How does a binder grip a surface that mixes opposite charges with oily side chains? This site, on a DUF5615 domain-containing protein from Alphaproteobacteria, sets arginines and aspartates among aromatic and aliphatic residues. The binder is a 122-residue nanobody, numbered sequentially. Every structure and binding verdict here is a prediction from modelling, not a measurement.

Target: MRFLADECCPKAVVDRLRADGHDVRYAAETDHRAADEDLLRVANAEDRFIVTEDFDFGDMLIRDRLPAVGAIILYLPKLDPQERAARLAVVLAEPGFDPRGALAIVESRRVRQRKLEWS

Starting binder: QVQLQESGGGSVQAGGSLTLSCAASGYNYFILDMGWFRQAPGKENEGVAAISMFDGDTTYADSVKGRFTISRDNAKDTVYLRMNSLKPEDTAIYYCASLAVPRRSGTARIYWGQGTQVTVSS

Here is the predicted structure of the unmutated complex.
Amino acid sequence: MRFLADECCPKAVVDRLRADGHDVRYAAETDHRAADEDLLRVANAEDRFIVTEDFDFGDMLIRDRLPAVGAIILYLPKLDPQERAARLAVVLAEPGFDPRGALAIVESRRVRQRKLEWS
Amino acid sequence: QVQLQESGGGSVQAGGSLTLSCAASGYNYFILDMGWFRQAPGKENEGVAAISMFDGDTTYADSVKGRFTISRDNAKDTVYLRMNSLKPEDTAIYYCASLAVPRRSGTARIYWGQGTQVTVSS
Repeated sequence: MRFLADECCPKAVVDRLRADGHDVRYAAETDHRAADEDLLRVANAEDRFIVTEDFDFGDMLIRDRLPAVGAIILYLPKLDPQERAARLAVVLAEPGFDPRGALAIVESRRVRQRKLEWS
Repeated sequence: QVQLQESGGGSVQAGGSLTLSCAASGYNYFILDMGWFRQAPGKENEGVAAISMFDGDTTYADSVKGRFTISRDNAKDTVYLRMNSLKPEDTAIYYCASLAVPRRSGTARIYWGQGTQVTVSS
């Protein structure tokens, strides 16, 4: 898959995604201090799913209805960064998981997912 | 911060019905879940029902399954608890709760309403 990870995304998560063969653009490396709307625009232009721990992306997609390829919010406050990376890798490997056109919230024992609608 | 406004409490005879509502207001939060807790005199606070404001998934305490129904209206950020076949043991103060993530925070917090009394007489 192709991803854009925002600055809040742990480096361990990005490293694991790359090790598993995913194409990851990491904002901490290339888009330092970019606004969330600018990152979303880049992600859409490059056909990338957003990966973040920041629920402000949730507001942009659900409340403001900005278009996205898809997005994943990691909500794993009790896990360390390596454990967060491992959890996302398990979720991505599940046959039924498809975040295209959706916002997914990844928790320790479940994934919440909502289809995106934009105007 | 999220502010919670409860309504619908009151007194009813056993076998009766009540519907509680709770409206969330505020800005700079992402609401994950809303639900109801209750505390009867001399007892610990217990969860009654919860619903994901994100995907609508519901959970219920065993003591209320089949009698209580939680539902949501996302357009109004409001949840409802329809309580049927009420029993005297359902008498309690019912508290609305919201699990929400403040903007620019990585951690959800629980926000509480003021509580509303439900009294079920024999």

Initially, the binder's CDR1 and CDR2 loops meet target strands bearing Arg110 and Arg112. CDR1 and CDR3 touch a helical stretch around target Phe55, and CDR3 also reaches target Tyr75 in a loop. Mutations are always in the binder, and each mutant is compared with the baseline, the best design so far.

Q: With Asp55Tyr/Asp57Gln/Arg104His, does the binder become less sticky?

A: Yes, it is predicted to be much less sticky, with no reliable docking. CDR2's Asp55 and CDR3's Arg104 only graze the target, and Asp57 makes no lasting contact, so contacts do not explain the loss.

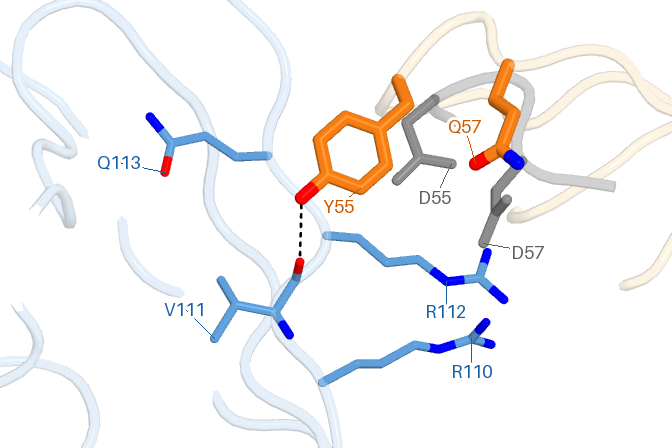
Asp55Tyr/Asp57Gln near target Arg112 and Gln113, with old side chains gray, new ones orange and target residues blue. Dashes in these pictures mark polar contacts in a single prediction; the discussion ignores those that don't recur across predictions.

Q: What does Asp33Tyr/Ser52Asn/Val101Leu do to binding?

A: It sharply weakens predicted binding, leaving the pose uncertain. In the baseline, Asp33 forms salt bridges with target Arg110 and Arg112, Ser52 hydrogen-bonds to Arg112, and Val101 rests on target Phe55. Losing the negative charge is a plausible cause, though untested alone.

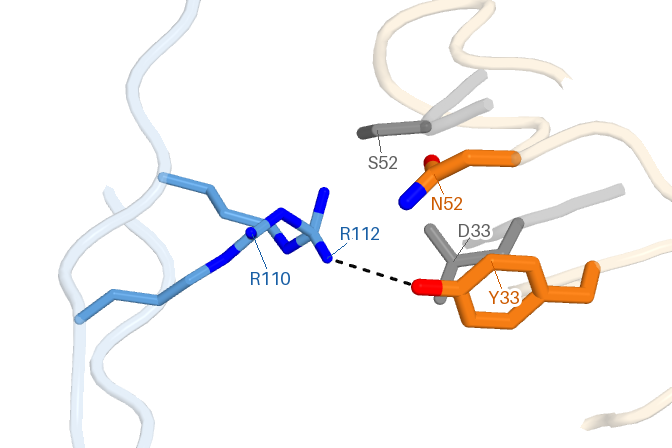
Asp33Tyr/Ser52Asn beside target Arg110 and Arg112.

Q: If Tyr29Trp/Asp33Gly/Thr107Asn were made, would binding suffer?

A: Yes, predicted binding would suffer badly, and no dependable pose emerges. Tyr29 and Thr107 hardly reach the target, so suspicion again falls on CDR1's position 33, where glycine offers the target's arginines no countercharge.

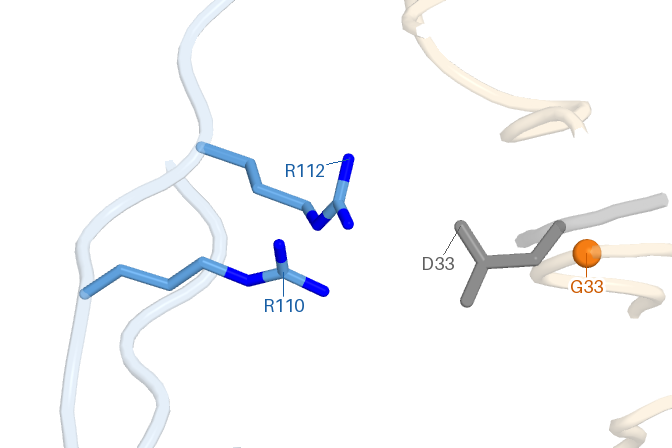
Asp33Gly beside target Arg110 and Arg112.

Q: Is Phe54Leu/Val101Asp/Ala108Trp bad news for binding?

A: Yes, the prediction is very bad news, with no settled placement. Binder Phe54 normally covers target Leu103, Ile105 and Arg112 through Arg114. Asp101 would bring charge against target Phe55, and Trp108 could crowd target Tyr75, which alanine fits against. Any of the three could be responsible.

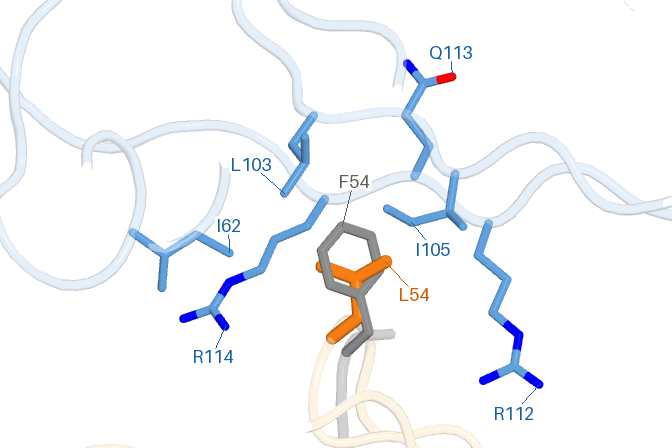
Phe54Leu with target Leu103, Ile105 and Arg112 through Arg114.

Q: Were the binder to carry Ser52Asp/Asp55Asn, how would it fare?

A: It is predicted to fare worse than the baseline. Asp52 replaces serine's hydrogen bond with salt bridges to target Arg110 and Arg112, Asn55 stays peripheral, and framework Asp77 pairs with target Arg63. These contacts look favorable and leave the decline unexplained.

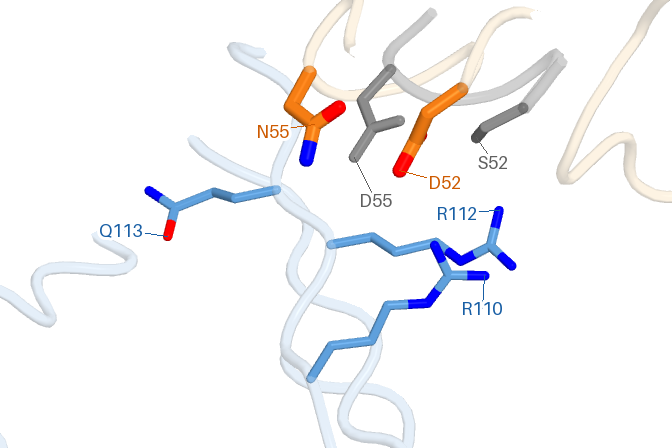
Ser52Asp/Asp55Asn near target Arg110, Arg112 and Gln113.

Q: Does Ser52Asp/Ala108Gly make the binder less sticky?

A: Yes, less sticky in the model. Asp52 pairs with target Arg112, while Gly108 keeps the backbone hydrogen bond to target Tyr75 but loses alanine's packing. Binder Leu32 shifts from target Phe55 to Arg112, Val101 gains Tyr75, and Arg103 gains a backbone hydrogen bond to Phe55. Again, an added salt bridge guarantees nothing.

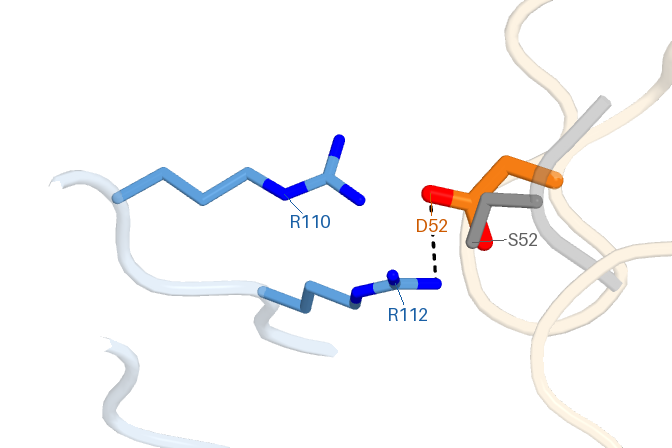
Ser52Asp facing target Arg110 and Arg112.

Q: What does Phe30Trp/Phe54Thr/Arg104Thr do to binding?

A: It greatly weakens predicted binding, and the binder cannot be placed reliably. CDR1's Phe30 lies against target Phe55 and Gly58, where tryptophan may be too large. Threonine at 54 would offer the target's strands much less nonpolar surface.

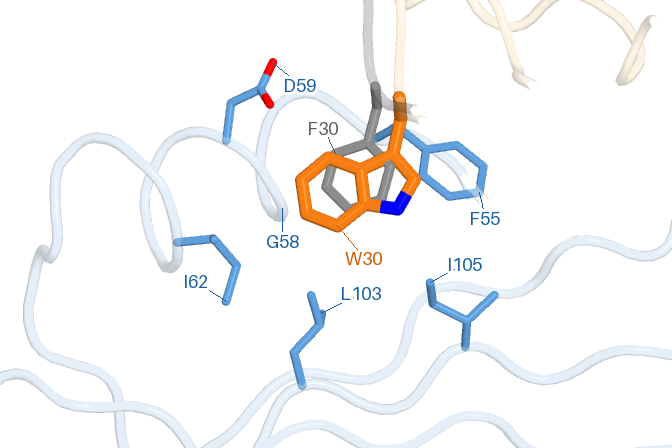
Phe30Trp among target Phe55, Gly58, Asp59 and Ile62.

Q: Would binding suffer under Asp33Glu/Asp55Leu/Arg103Trp?

A: Yes, severely by prediction, with no trustworthy pose. Tryptophan cannot replace the salt bridges from binder Arg103 to target Asp56 and Asp59. Glu33 keeps its charge but may overreach, and Leu55 removes an acid near target Arg112. Their effects cannot be separated.

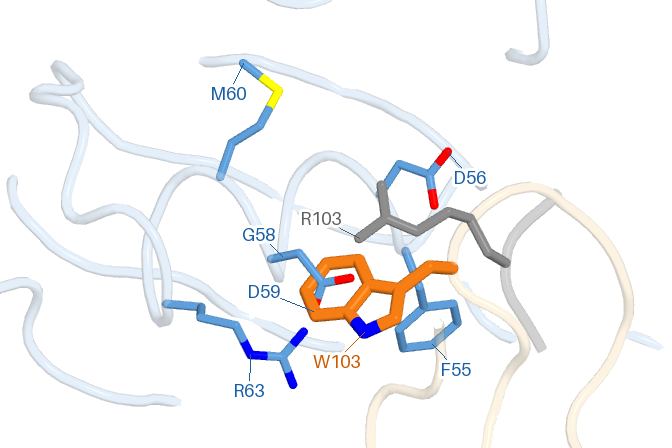
Arg103Trp, overlaid on the baseline's pose, near target Asp56, Asp59 and Arg63.

Q: Is Ser52Asp/Phe54Ile/Asp55Asn bad news for binding?

A: No, the prediction is good news, and this becomes the baseline. Ser52Asp/Asp55Asn alone fares worse, so Phe54Ile makes the difference in this background. Ile54 gives up target Leu103 but keeps Ile105 and Arg112 through Arg114. Asp52 bridges target Arg110 and Arg112, binder Met53 gains a backbone hydrogen bond to target Arg114, and Phe30 reaches target Ile62. The compact, branched side chain may seat CDR2 better.

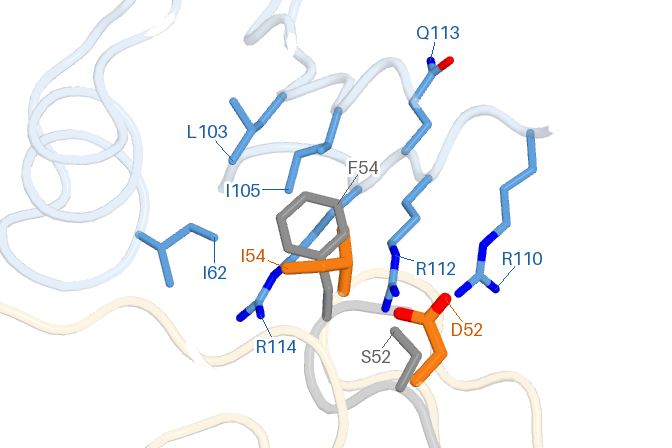
Phe54Ile/Ser52Asp against target Ile105, Arg110, Arg112 and Arg114.

Q: How would Ile54Phe/Val101Pro fare against the baseline?

A: Worse, according to the model. The ring regains target Leu103, but the Asp52 bridge to target Arg110 and the Met53 bond to target Arg114 disappear. Pro101 still touches target Phe55, as valine does. This fits a preference for isoleucine at 54, although proline may contribute.

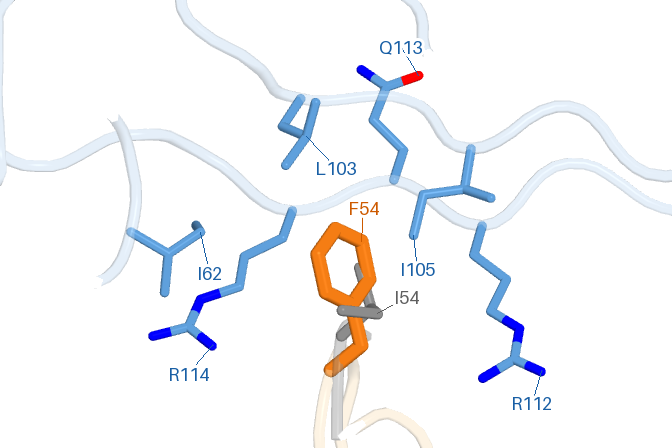
Ile54Phe with target Leu103, Ile105 and Arg114.

Q: With Leu99Tyr/Ala108Gly/Ile110Asp, does the binder become less sticky?

A: No, it is predicted to be stickier, and all three CDR3 mutations join the baseline. Leu99 only brushes target Arg112, whereas Tyr99 hydrogen-bonds to target Tyr75. Gly108 keeps its backbone bond to Tyr75, and position 110 stays out of contact. Binder Leu32, Val101 and Arg103 gain the same contacts as with Ser52Asp/Ala108Gly, suggesting that glycine lets the loops resettle. That mutant fares worse, however, so glycine cannot simply take the credit.

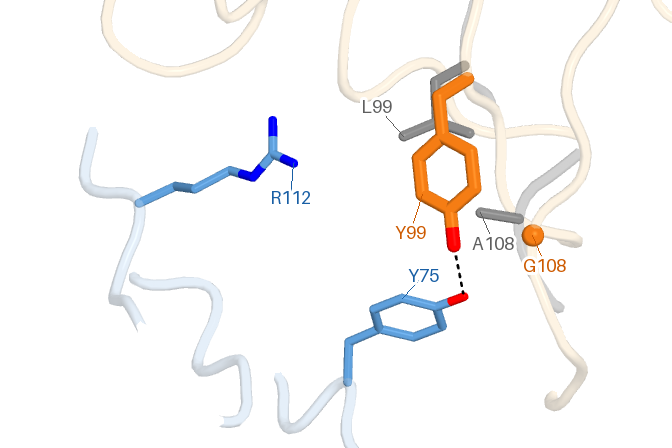
Ala108Gly/Leu99Tyr near target Tyr75 and Arg112.

Q: What does Asp33Tyr/Arg104Gly do to binding?

A: It weakens predicted binding greatly. Tyr33 hydrogen-bonds to target Arg110 and leans on Arg112, but the salt bridge is gone. Binder Arg104, which in this baseline pairs with target Asp54 and Asp56, loses both partners on becoming glycine. Removing charge pairs on two fronts probably explains the drop.

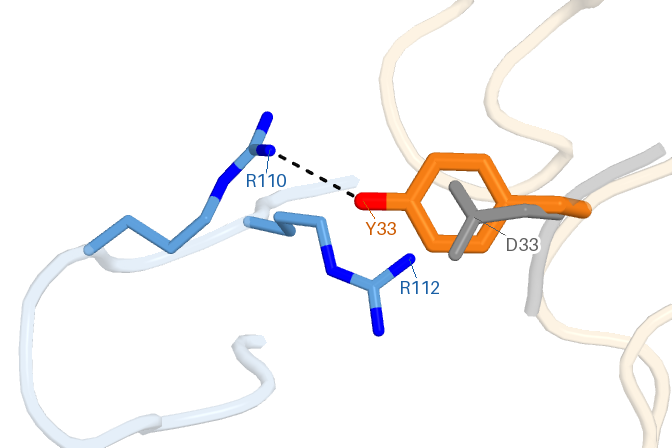
Asp33Tyr against target Arg110 and Arg112.

Q: If Asp52Tyr/Tyr99Ile were made, would binding suffer?

A: Yes, it is expected to suffer heavily, and docking becomes unreliable. Tyr52 puts neutral bulk where aspartate pairs with target Arg112, and Ile99 has no hydroxyl for target Tyr75. Either loss could matter.

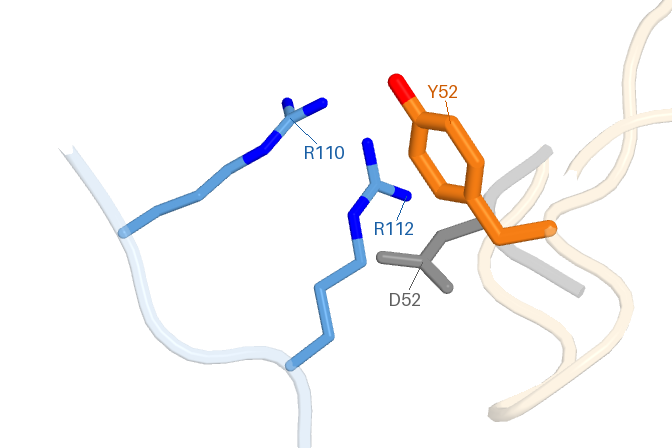
Asp52Tyr beside target Arg110 and Arg112.

Q: Is Asn55Glu/Tyr99Asn/Val101Glu bad news for binding?

A: Yes, very bad news in the model, which finds no convincing pose. Binder Asn55 is peripheral, but Asn99 may be too short to reach target Tyr75, and Glu101 puts charge where valine nestles against target Phe55 and Tyr75. Both acids tried at 101 belong to mutants that fail to dock, though neither is isolated.

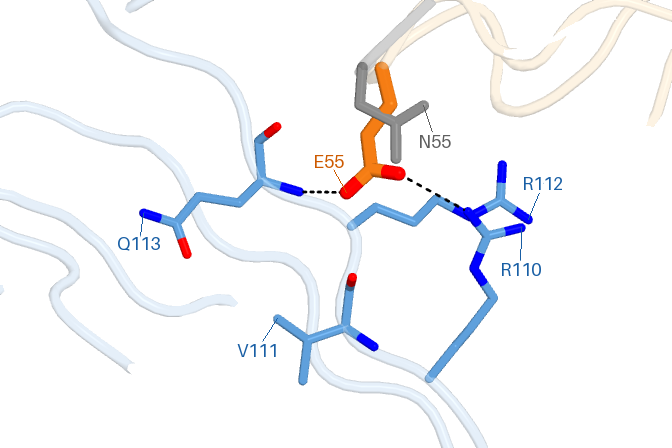
Asn55Glu near target Arg112 and Gln113.

Q: Were the binder to carry Leu32Ile/Tyr99Glu/Gly106Tyr, how would it fare?

A: Likely far worse, the model says. Ile32 touches target Tyr75 but loses leucine's packing and backbone hydrogen bond with target Arg112. Glu99 still bonds to Tyr75, and Tyr106 reaches target Glu53. Meanwhile, binder Val101 leaves Tyr75, and Arg103 loses its bonds to target Phe55 and Asp59. The new contacts apparently cannot repay these losses.

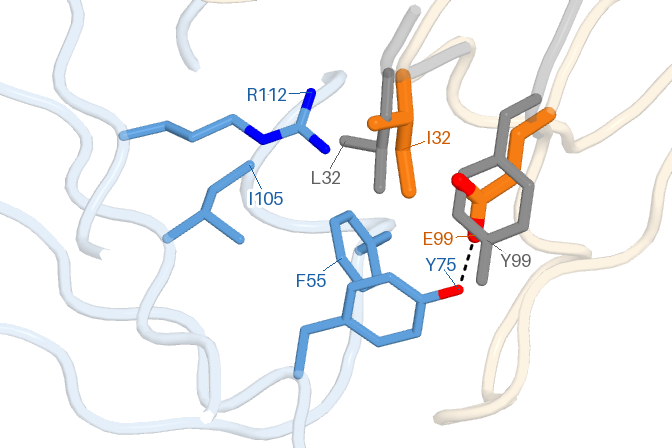
Leu32Ile/Tyr99Glu among target Phe55, Tyr75 and Arg112.

Q: Does Pro102Asp/Arg103Lys make the binder less sticky?

A: No, it is predicted to be stickier, and both mutations are kept. Arg103 bridges target Asp59 but sits near the like-charged target Arg63. Lys103 bridges both Asp56 and Asp59 and lies against target Phe55, without that close repulsion, though arginine's backbone hydrogen bond is lost. Asp102 makes no lasting contact where proline grazes Phe55. Lysine's fit is the likelier cause, but removing proline could also relax CDR3.

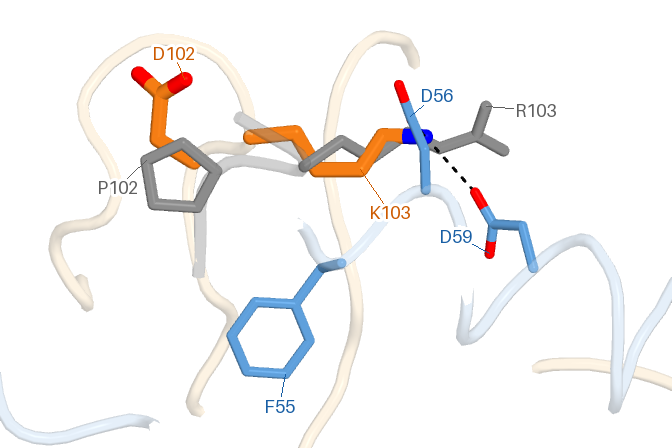
Arg103Lys/Pro102Asp beside target Phe55, Asp56 and Asp59.

This mutant is the best overall, with a confidently modelled interface and far better predicted binding than the start. It carries Ser52Asp/Phe54Ile/Asp55Asn/Leu99Tyr/Pro102Asp/Arg103Lys/Ala108Gly/Ile110Asp.

Final binder: QVQLQESGGGSVQAGGSLTLSCAASGYNYFILDMGWFRQAPGKENEGVAAIDMINGDTTYADSVKGRFTISRDNAKDTVYLRMNSLKPEDTAIYYCASYAVDKRSGTGRDYWGQGTQVTVSS

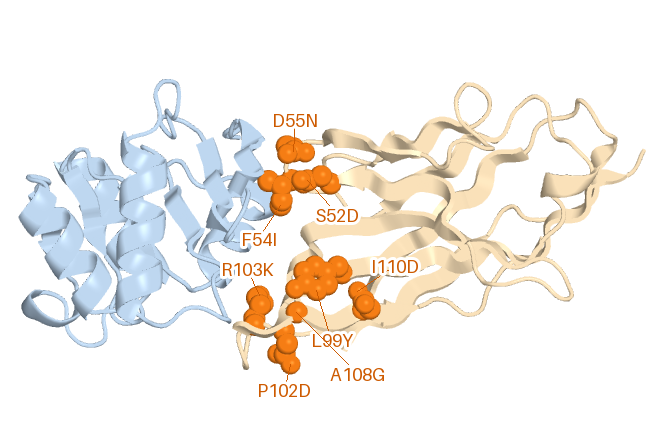
The final complex, with the target pale blue, the binder pale orange and side chains that differ from the start as orange spheres.

What does this target want? On its strands, the predictions favor short acids at binder positions 33 and 52, facing target Arg110 and Arg112, with Leu32 holding Arg112 through backbone and side chain. The acid at 52 appears in improved designs only alongside isoleucine at 54, which covers target Ile105 and Arg112 through Arg114.

Around target Phe55 and Tyr75, they favor nonpolar packing from binder Phe30 and Val101, a hydrogen-bonding tyrosine at 99 and a small residue at 108 whose backbone bonds to Tyr75. Target Asp56 and Asp59 call for a positive charge at binder position 103, with lysine in the best design.

The predictions argue against replacing Asp33, putting acids at 101, stripping the positive charge from 103 or 104, and adding bulk at 30, 52 or 108. Because these changes come in combinations, each warning is an inference rather than an isolated effect.